The target is a Phage-Barnase-EndoU-ColicinE5/D-RelE like nuclease 3 domain-containing protein from Thermaceae.

Target sequence: MKLRSSLAIQDKIRQKHQVRLYEVAEAIRDPRRYTRRVEIEAEGTVYIIVGKTKSGRLLRVVYIAKKNGNWLKTALDAYPRDRKMYNRK

Starting minibinder sequence: MSKYFEKVSEELLEKVAKKLKEKVPDIVVKKQPDDGPYTPEEAKRRYAIIRLMTEDVVLVLFNIPVPDPKYPNTVEVGVEIFKIKELLK

Backbone model:
């Protein structure tokens, strides 16, 4: 999966959530990740990936799948419910 | 023990960085936790953000400028995992 990000999004997740883009890239390639679809008709399809970085940090990554690619919207530390779902089986 | 591992790791990463610069003209190489790009000027260049996974394996995150003029200051993110011996060949 290829992910696109603006500098504005990279700066936002770094400042607000202390998340680096390389951590996002690691999390979306986690073999144990889970993905949930959240449809938004006007902008394309929104997805949430919950996955671990190589350091073991569990992230919630939100992106929108458009005709021209997959666009990062945000990334932050996983919520408790995300962690529960990630640890299931 | 920690100091010995850091020295060996730094030497290995420096060899990887040098090889990447030889293979890819105008690439910027950063060693995690250092990273980028963060400015419009930086986003015009290809970035490799590297870390060792083991003494034999390096993880490389690539940030590649998106060429579409509608999306300036945007990168596409890829991740590659290399056996260091094969990379340095």
């Amino acid at each position: 999966m290829k992910l696109r990000s603006s500098l504005a999004i990279q700066d936002k997740i770094r400042q607000k959530h202390q998340v680096r883009l390389y951590e996002v890239a690691e999390a979306i390639r986690d073999p144990r990740r889970y993905t949930r679809r959240v449809e938004i008709e006007a902008e394309g399809t929104v997805y949430i990936i919950v996955g671990k970085t190589k350091s073991g940090r569990l992230l919630r990554v939100v992106y929108i799948a458009k005709k021209n690619g997959n666009w990062l919207k945000t990334a932050l530390d996983a919520y408790p419910r995300d962690r529960k779902m990630y640890n299931r089986k | 023990m920690s100091k010995y591992f850091e020295k060996v790791s730094e030497e290995l990463l420096e060899k990887v960085a040098k090889k990447l610069k030889e293979k890819v003209p105008d690439i910027v190489v950063k060693k995690q936790p250092d990273d980028g790009p963060y400015t419009p000027e930086e986003a015009k260049r290809r970035y490799a953000i590297i870390r060792l996974m083991t003494e034999d394996v390096v993880l490389v995150l690539f940030n590649i400028p998106v060429p579409d003029p509608k999306y300036p200051n945007t990168v596409e993110v890829g991740v590659e995992i290399f056996k260091i011996k094969e990379l340095l060949k």

All structures and binding effects described here were predicted by computation, not measured in a laboratory.

The first trial made p.Asn63Glu in the binder's third strand, where the asparagine only grazed target Leu21. The variant scored far below the starting design. No reliable binding arrangement emerged, perhaps because a longer, charged side chain could not be accommodated in these surroundings.

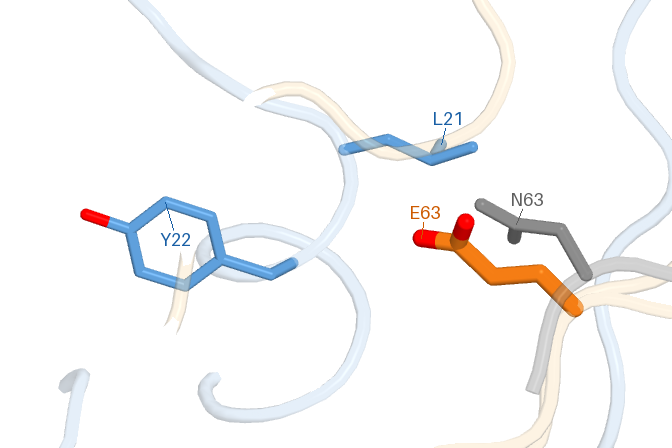
The p.Asn63Glu edit beside target Leu21 and Tyr22, with the old side chain gray, the new one orange and target residues blue. Dashes in these pictures mark polar contacts in a single prediction; the text counts only contacts that most of the models share.

Trial 2, p.Val79Ala, shortened a fourth-strand residue that rested against target Ala25 and Arg29. It came out behind in the prediction. Alanine reached the same partners, but binder Gln32 lost its hold on target Tyr22 and Glu26, and binder Pro33 its backbone hydrogen bond to target Arg20. The smaller side chain may have changed how the binder sat.

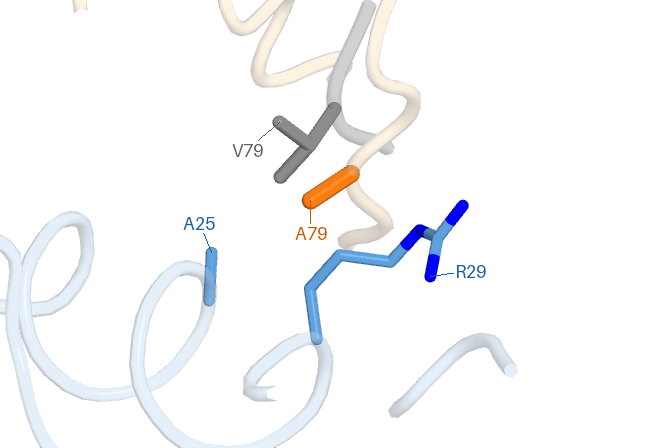
The p.Val79Ala edit with target Ala25 and Arg29.

Trial 3 combined p.Pro33Ile and p.Ile49Val. The loop proline had made the backbone bond to target Arg20, and the second-strand isoleucine had leaned on target Tyr22. The pair was expected to hurt badly. The complex could not be modelled with confidence, so a looser loop and reduced cover for the tyrosine both remained possible causes.

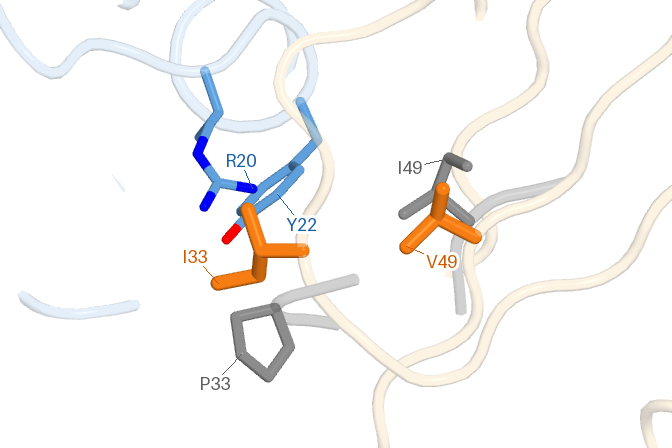
The p.Pro33Ile and p.Ile49Val edits, laid onto the earlier design's pose, with target Arg20 and Tyr22.

In trial 4, p.Ala43Asn replaced a second-helix alanine that lay against target Leu7. This underperformed severely in silico. No dependable pose was found, and a larger, polar amide was plausibly a poor neighbor for the leucine.

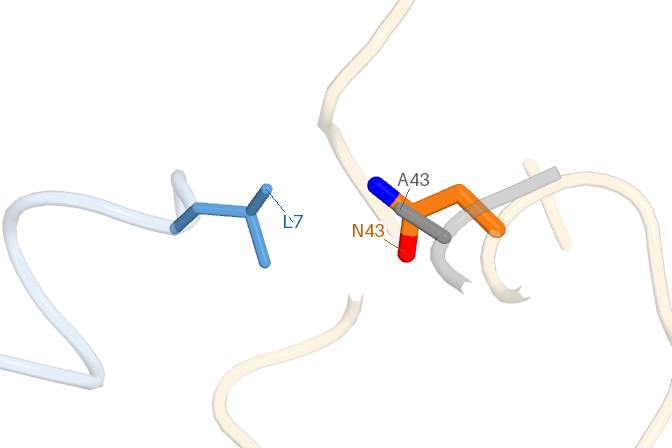
The p.Ala43Asn edit next to target Leu7.

Trial 5 paired p.Gln32Trp with p.Pro33Thr. The glutamine had touched target Tyr22 and hydrogen-bonded to target Glu26, while the proline's backbone bonded to target Arg20. The variant was predicted to bind much more weakly. Its placement was uncertain, and neither the added bulk nor the loss of proline's rigidity could be singled out.

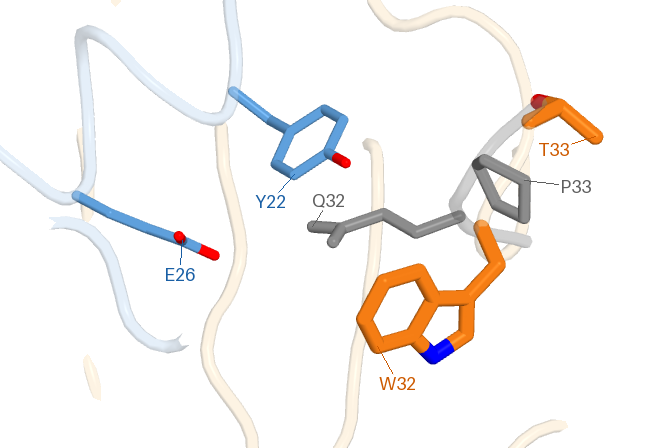
The p.Gln32Trp and p.Pro33Thr edits with target Tyr22 and Glu26.

Trial 6 made p.Gln32Val, at the same glutamine beside target Tyr22 and Glu26, and p.Thr39Val, at a loop residue that brushed target Leu7. It scored well below the current lead, still the starting design. There was no trustworthy complex to inspect. Valine cannot supply glutamine's side-chain hydrogen bond, though either edit could have been responsible.

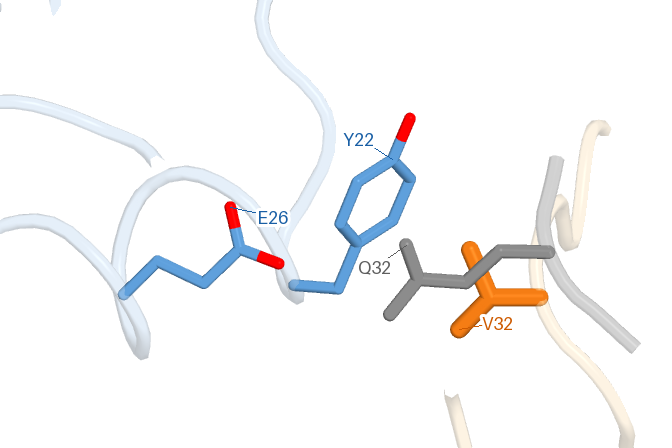
The p.Gln32Val edit with target Tyr22 and Glu26.

Trial 7 brought together the loop edits p.Pro37Ala and p.Tyr38Arg. The proline had skimmed target Leu7 and Gln10, and the tyrosine had lain against target Arg14. The prediction put this variant far behind. It had no clear docking position; repulsion between the new arginine and target Arg14 was one possible reason, and a more flexible loop another.

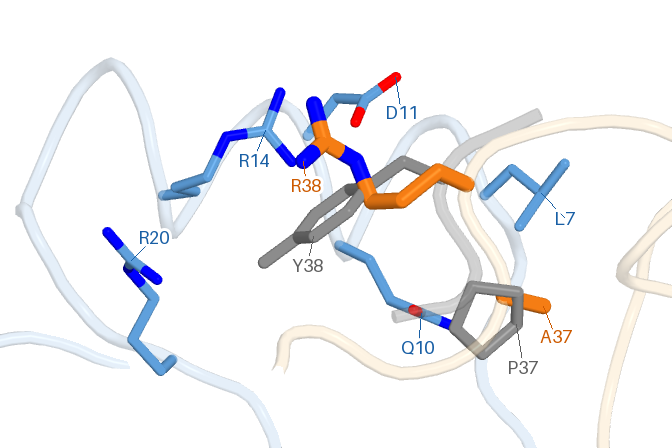
The p.Tyr38Arg and p.Pro37Ala edits among target Leu7, Gln10, Asp11, Arg14 and Arg20.

Trial 8 altered the fourth strand with p.Val75Ile and p.Glu76Tyr. The valine had paired backbone to backbone with target Ser5, and the glutamate had contacted target Lys2 and formed a salt bridge with target Arg4. The edits were expected to hurt considerably. No convincing pose resulted. Tyrosine removed a charge suited to this basic stretch, but crowding by isoleucine could not be excluded.

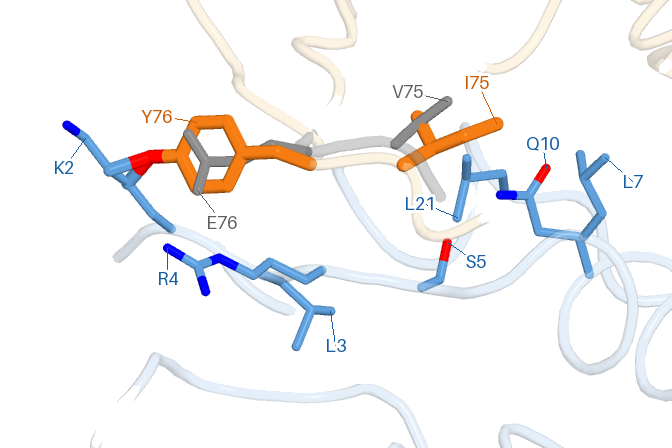
The p.Val75Ile and p.Glu76Tyr edits along target Lys2 to Ser5, with Leu7, Gln10 and Leu21 nearby.

Trial 9 tested p.Ile49Leu, at the strand residue touching target Tyr22. The variant underperformed by a wide margin in silico and could not be placed reliably. Leucine is the same size as isoleucine, so the position may have needed isoleucine's particular shape or its stronger preference for strands.

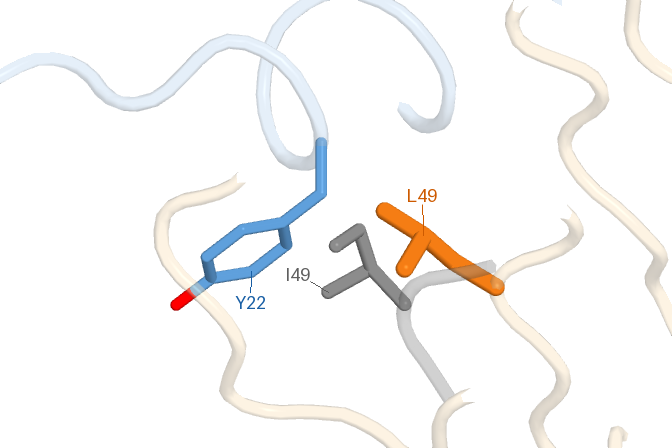
The p.Ile49Leu edit beside target Tyr22.

Trial 10 combined p.Gln32Trp and p.Tyr38Gln, replacing the glutamine that met target Tyr22 and Glu26 and the tyrosine that met target Arg14. It scored below the current lead. Tryptophan kept both partners and a hydrogen bond to Glu26, and the new glutamine hydrogen-bonded to Arg14. However, binder Pro33 lost its bond to target Arg20, binder Ala43 left target Leu7, and binder Arg51 approached the like-charged target Lys54. These costs may have outweighed the new bond.

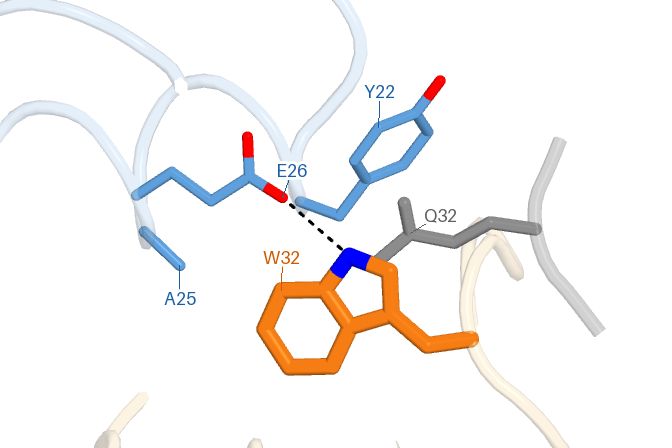
The p.Gln32Trp edit with target Tyr22, Ala25 and Glu26.

In trial 11, p.Leu61Ala trimmed a third-strand leucine that pressed against target Tyr22 and Ala25. The variant came out far ahead in the prediction and became the current lead. Alanine kept only the tyrosine contact, and binder Val79 slipped off target Arg29. Meanwhile, binder Leu59 reached target Glu26, and binder Pro37 and Tyr38 engaged target Gln10. The leucine had probably been too bulky to let the binder settle against the target helix.

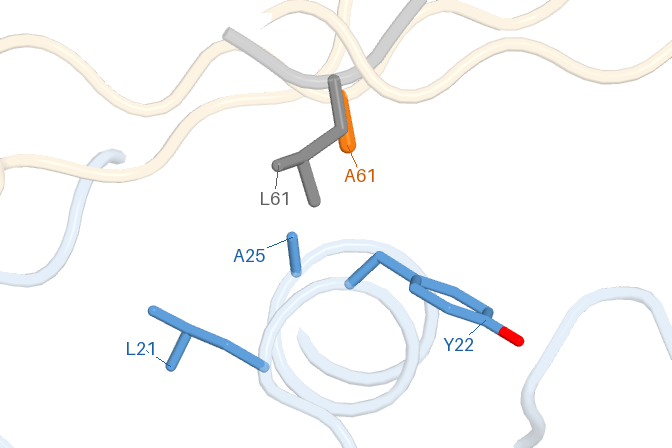
The p.Leu61Ala edit with target Leu21, Tyr22 and Ala25.

Trial 12 applied p.Ala43Asn to this new background, where the alanine still adjoined target Leu7. It was predicted to bind far more weakly. Asparagine made only glancing contact with target Leu7 and Gln10. Binder Arg51 gained a salt bridge to target Glu26, but binder Gln32 and Pro33 lost their hydrogen bonds to target Glu26 and Arg20. As in trial 4, the site appeared to suit a small, nonpolar residue.

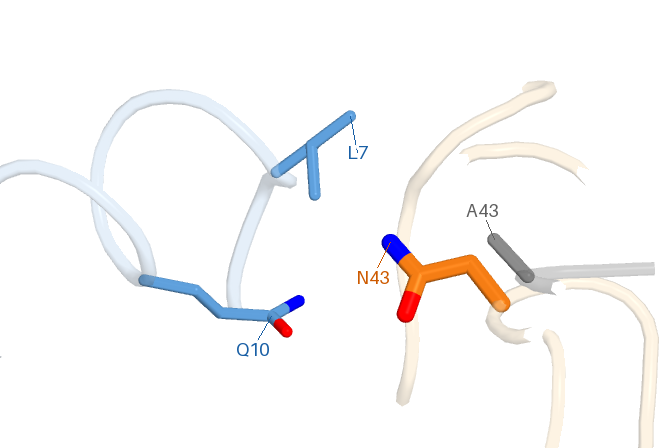
The p.Ala43Asn edit near target Leu7 and Gln10.

Trial 13 joined p.Asp35Trp with p.Val75His. The loop aspartate had touched target Tyr22 and formed a salt bridge with target Arg20, and the valine had paired with the backbone of target Ser5. This scored far below the current lead, and the binder's position was unresolved. Losing the acid or putting a polar ring into the paired strand could each have contributed.

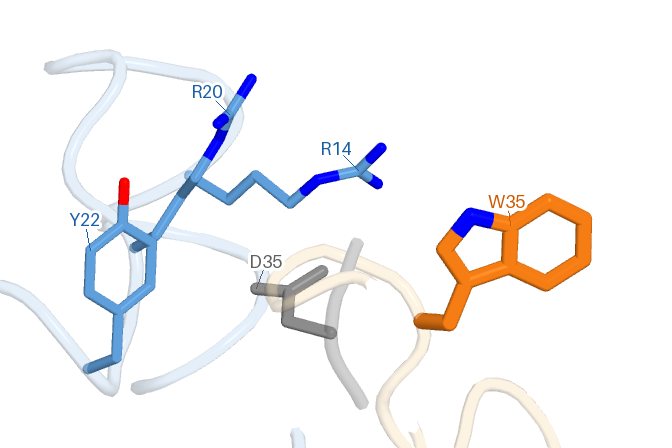
The p.Asp35Trp edit with target Arg14, Arg20 and Tyr22.

Trial 14 made p.Asn63Glu and p.Val79Ala together. The asparagine had been just within reach of target Leu21; the valine had contacted target Ala25 and Glu26, with a backbone hydrogen bond to target Arg29. The pair outperformed the current lead in silico and was carried forward alongside p.Leu61Ala.

The pose shifted. Glutamate lay along target Leu21 and Tyr22 and hydrogen-bonded to the tyrosine's backbone, while alanine sat against target Ala25 and Arg29. Binder Gln32 let go of the target, and the backbones of binder Asp34 and Asp35 bonded to target Arg20 and Arg14, respectively. Each edit had done poorly alone in the starting design, so the gain probably depended on their combination, on the room left by p.Leu61Ala, or on both.

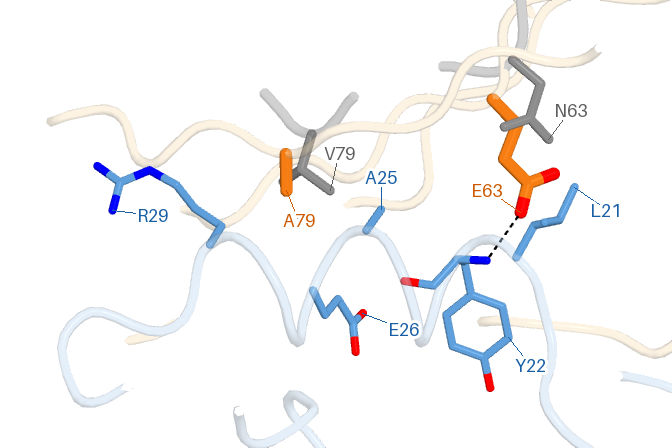
The p.Val79Ala and p.Asn63Glu edits with target Leu21, Tyr22, Ala25, Glu26 and Arg29.

Trial 15, p.Glu63Phe, replaced the glutamate that contacted target Leu21 and Tyr22 and bonded to the latter's backbone. The edit was expected to hurt. Phenylalanine touched both residues but could not make the hydrogen bond. Binder Asp34 and Gly36 also lost their bonds to target Arg20, although binder Asp35 gained a salt bridge to it. In this pose, the polar anchor seemed to matter more than hydrophobic bulk.

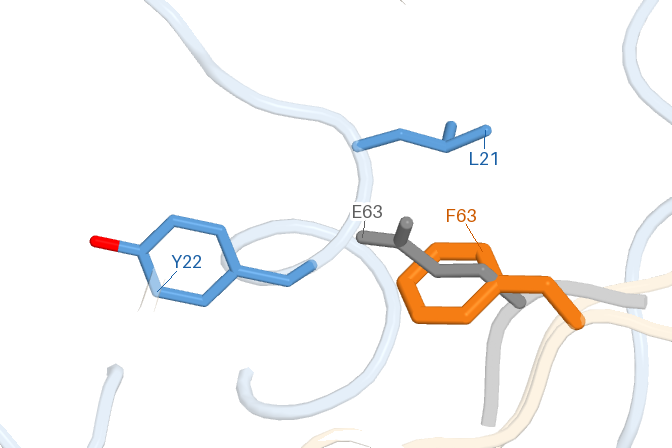
The p.Glu63Phe edit beside target Leu21 and Tyr22.

In trial 16, p.Leu52Val changed a second-strand residue whose backbone hydrogen-bonded to target Lys54. It scored about level with the current lead and was not kept. The bond survived, as might be expected of a main-chain contact. Binder Arg51 and Met53 gained contacts with target Glu26 and Lys54, perhaps offsetting losses around target Tyr22.

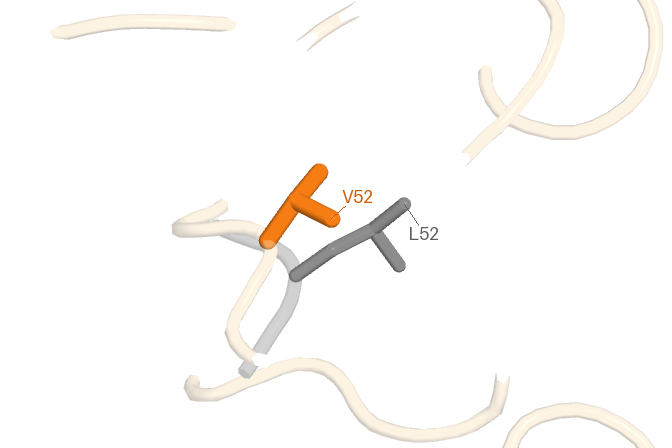
The p.Leu52Val edit, with no target residue close enough to be drawn.

Trial 17 combined p.Pro33Asn and p.Ile81Ala. The proline now rested on target Tyr22, and the fourth-strand isoleucine on target Arg29 and Pro31. The variant fell far behind in the prediction. Asparagine retained the tyrosine contact, but alanine hardly reached Arg29, and binder Glu80 lost its salt bridge to that arginine. The strand's end may have come loose, although the loop edit could also have mattered.

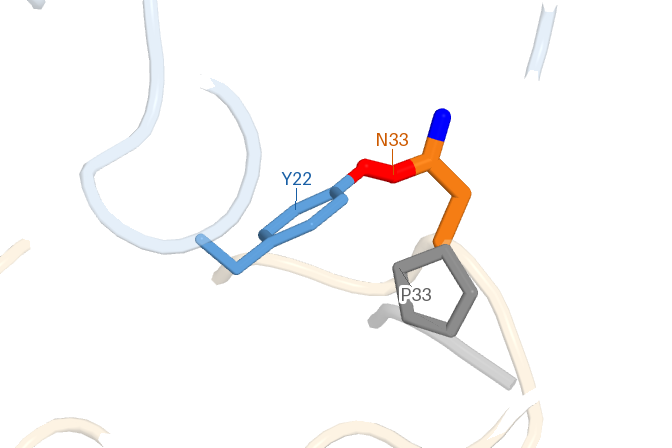
The p.Pro33Asn edit next to target Tyr22.

Trial 18 made p.Leu52Met, again at the residue whose backbone bonded to target Lys54. Binding was predicted to be much weaker. Methionine touched the lysine, but the hydrogen bond disappeared, as did the contacts of binder Leu59 with target Glu26 and binder Glu63 with target Tyr22. Since valine had been tolerated, the longer, unbranched side chain may have displaced the strand.

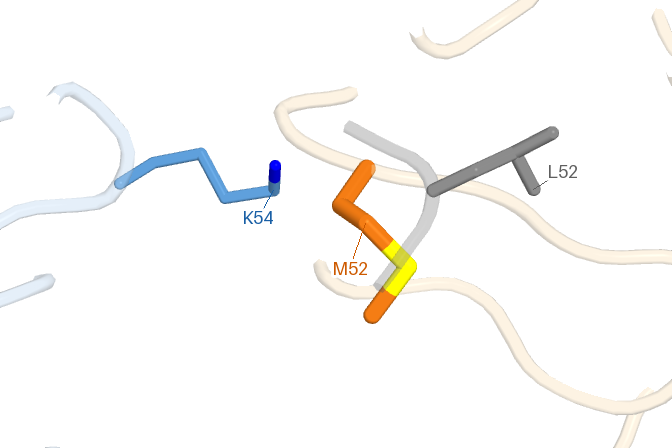
The p.Leu52Met edit with target Lys54.

Trial 19 paired p.Glu63Asp with p.Gly78Tyr. The glutamate had held target Leu21 and Tyr22, and the fourth-strand glycine had lightly contacted target Met1, Ala25 and Ile28. The variant underperformed heavily in silico. Aspartate only skimmed Leu21 and lacked the bond to the Tyr22 backbone, while the new tyrosine met target Lys2. Binder Arg51 also came close to the like-charged target Lys54. The shorter acid probably could not reach, but the bulky ring may have shared the blame.

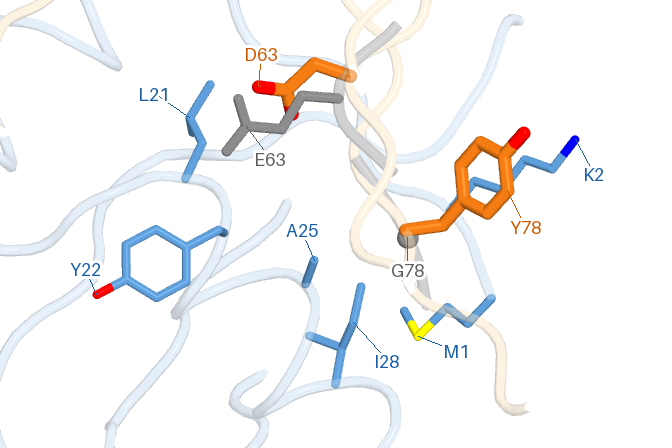
The p.Gly78Tyr and p.Glu63Asp edits with target Met1, Lys2, Leu21, Tyr22, Ala25 and Ile28.

The best design overall came from trial 14 and carried p.Leu61Ala, p.Asn63Glu and p.Val79Ala. It was predicted to bind far more tightly than the starting design, with a confidently modelled interface.

Final sequence: MSKYFEKVSEELLEKVAKKLKEKVPDIVVKKQPDDGPYTPEEAKRRYAIIRLMTEDVVLVAFEIPVPDPKYPNTVEVGAEIFKIKELLK

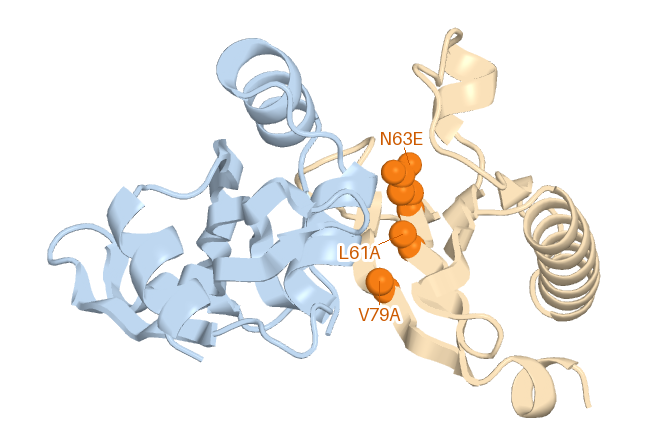
The whole final complex, with the target pale blue, the binder pale orange and the side chains that differ from the start as orange spheres.

For this target, the predictions favored a binder strand that paired with target Leu3 and Ser5, here through the nonpolar Val77 and Val75. Acidic binder residues matched the nearby arginines, with Asp68 and Glu76 meeting target Arg4 and Glu80 meeting target Arg29. Binder Ile81 covered target Arg29 and Pro31, binder Arg51 complemented target Glu26, and the binder's backbone from Asp34 to Gly36 held target Arg14 and Arg20.

Against the target helix bearing Leu21, Tyr22 and Ala25, the predictions favored a small alanine at binder position 61 and isoleucine at 49. Glutamate at 63, long enough to reach the backbone of target Tyr22, and alanine at 79 were favored only as a pair, with Ala61 already in place. Binder position 52 tolerated leucine or valine.

The single edits disfavored were leucine at binder position 49, methionine at 52, asparagine at 43 and phenylalanine at 63. Variants that replaced binder Pro33, Tyr38, Val75, Glu76, Gly78 or Ile81 also came out behind, though always with a second edit that could have been the cause.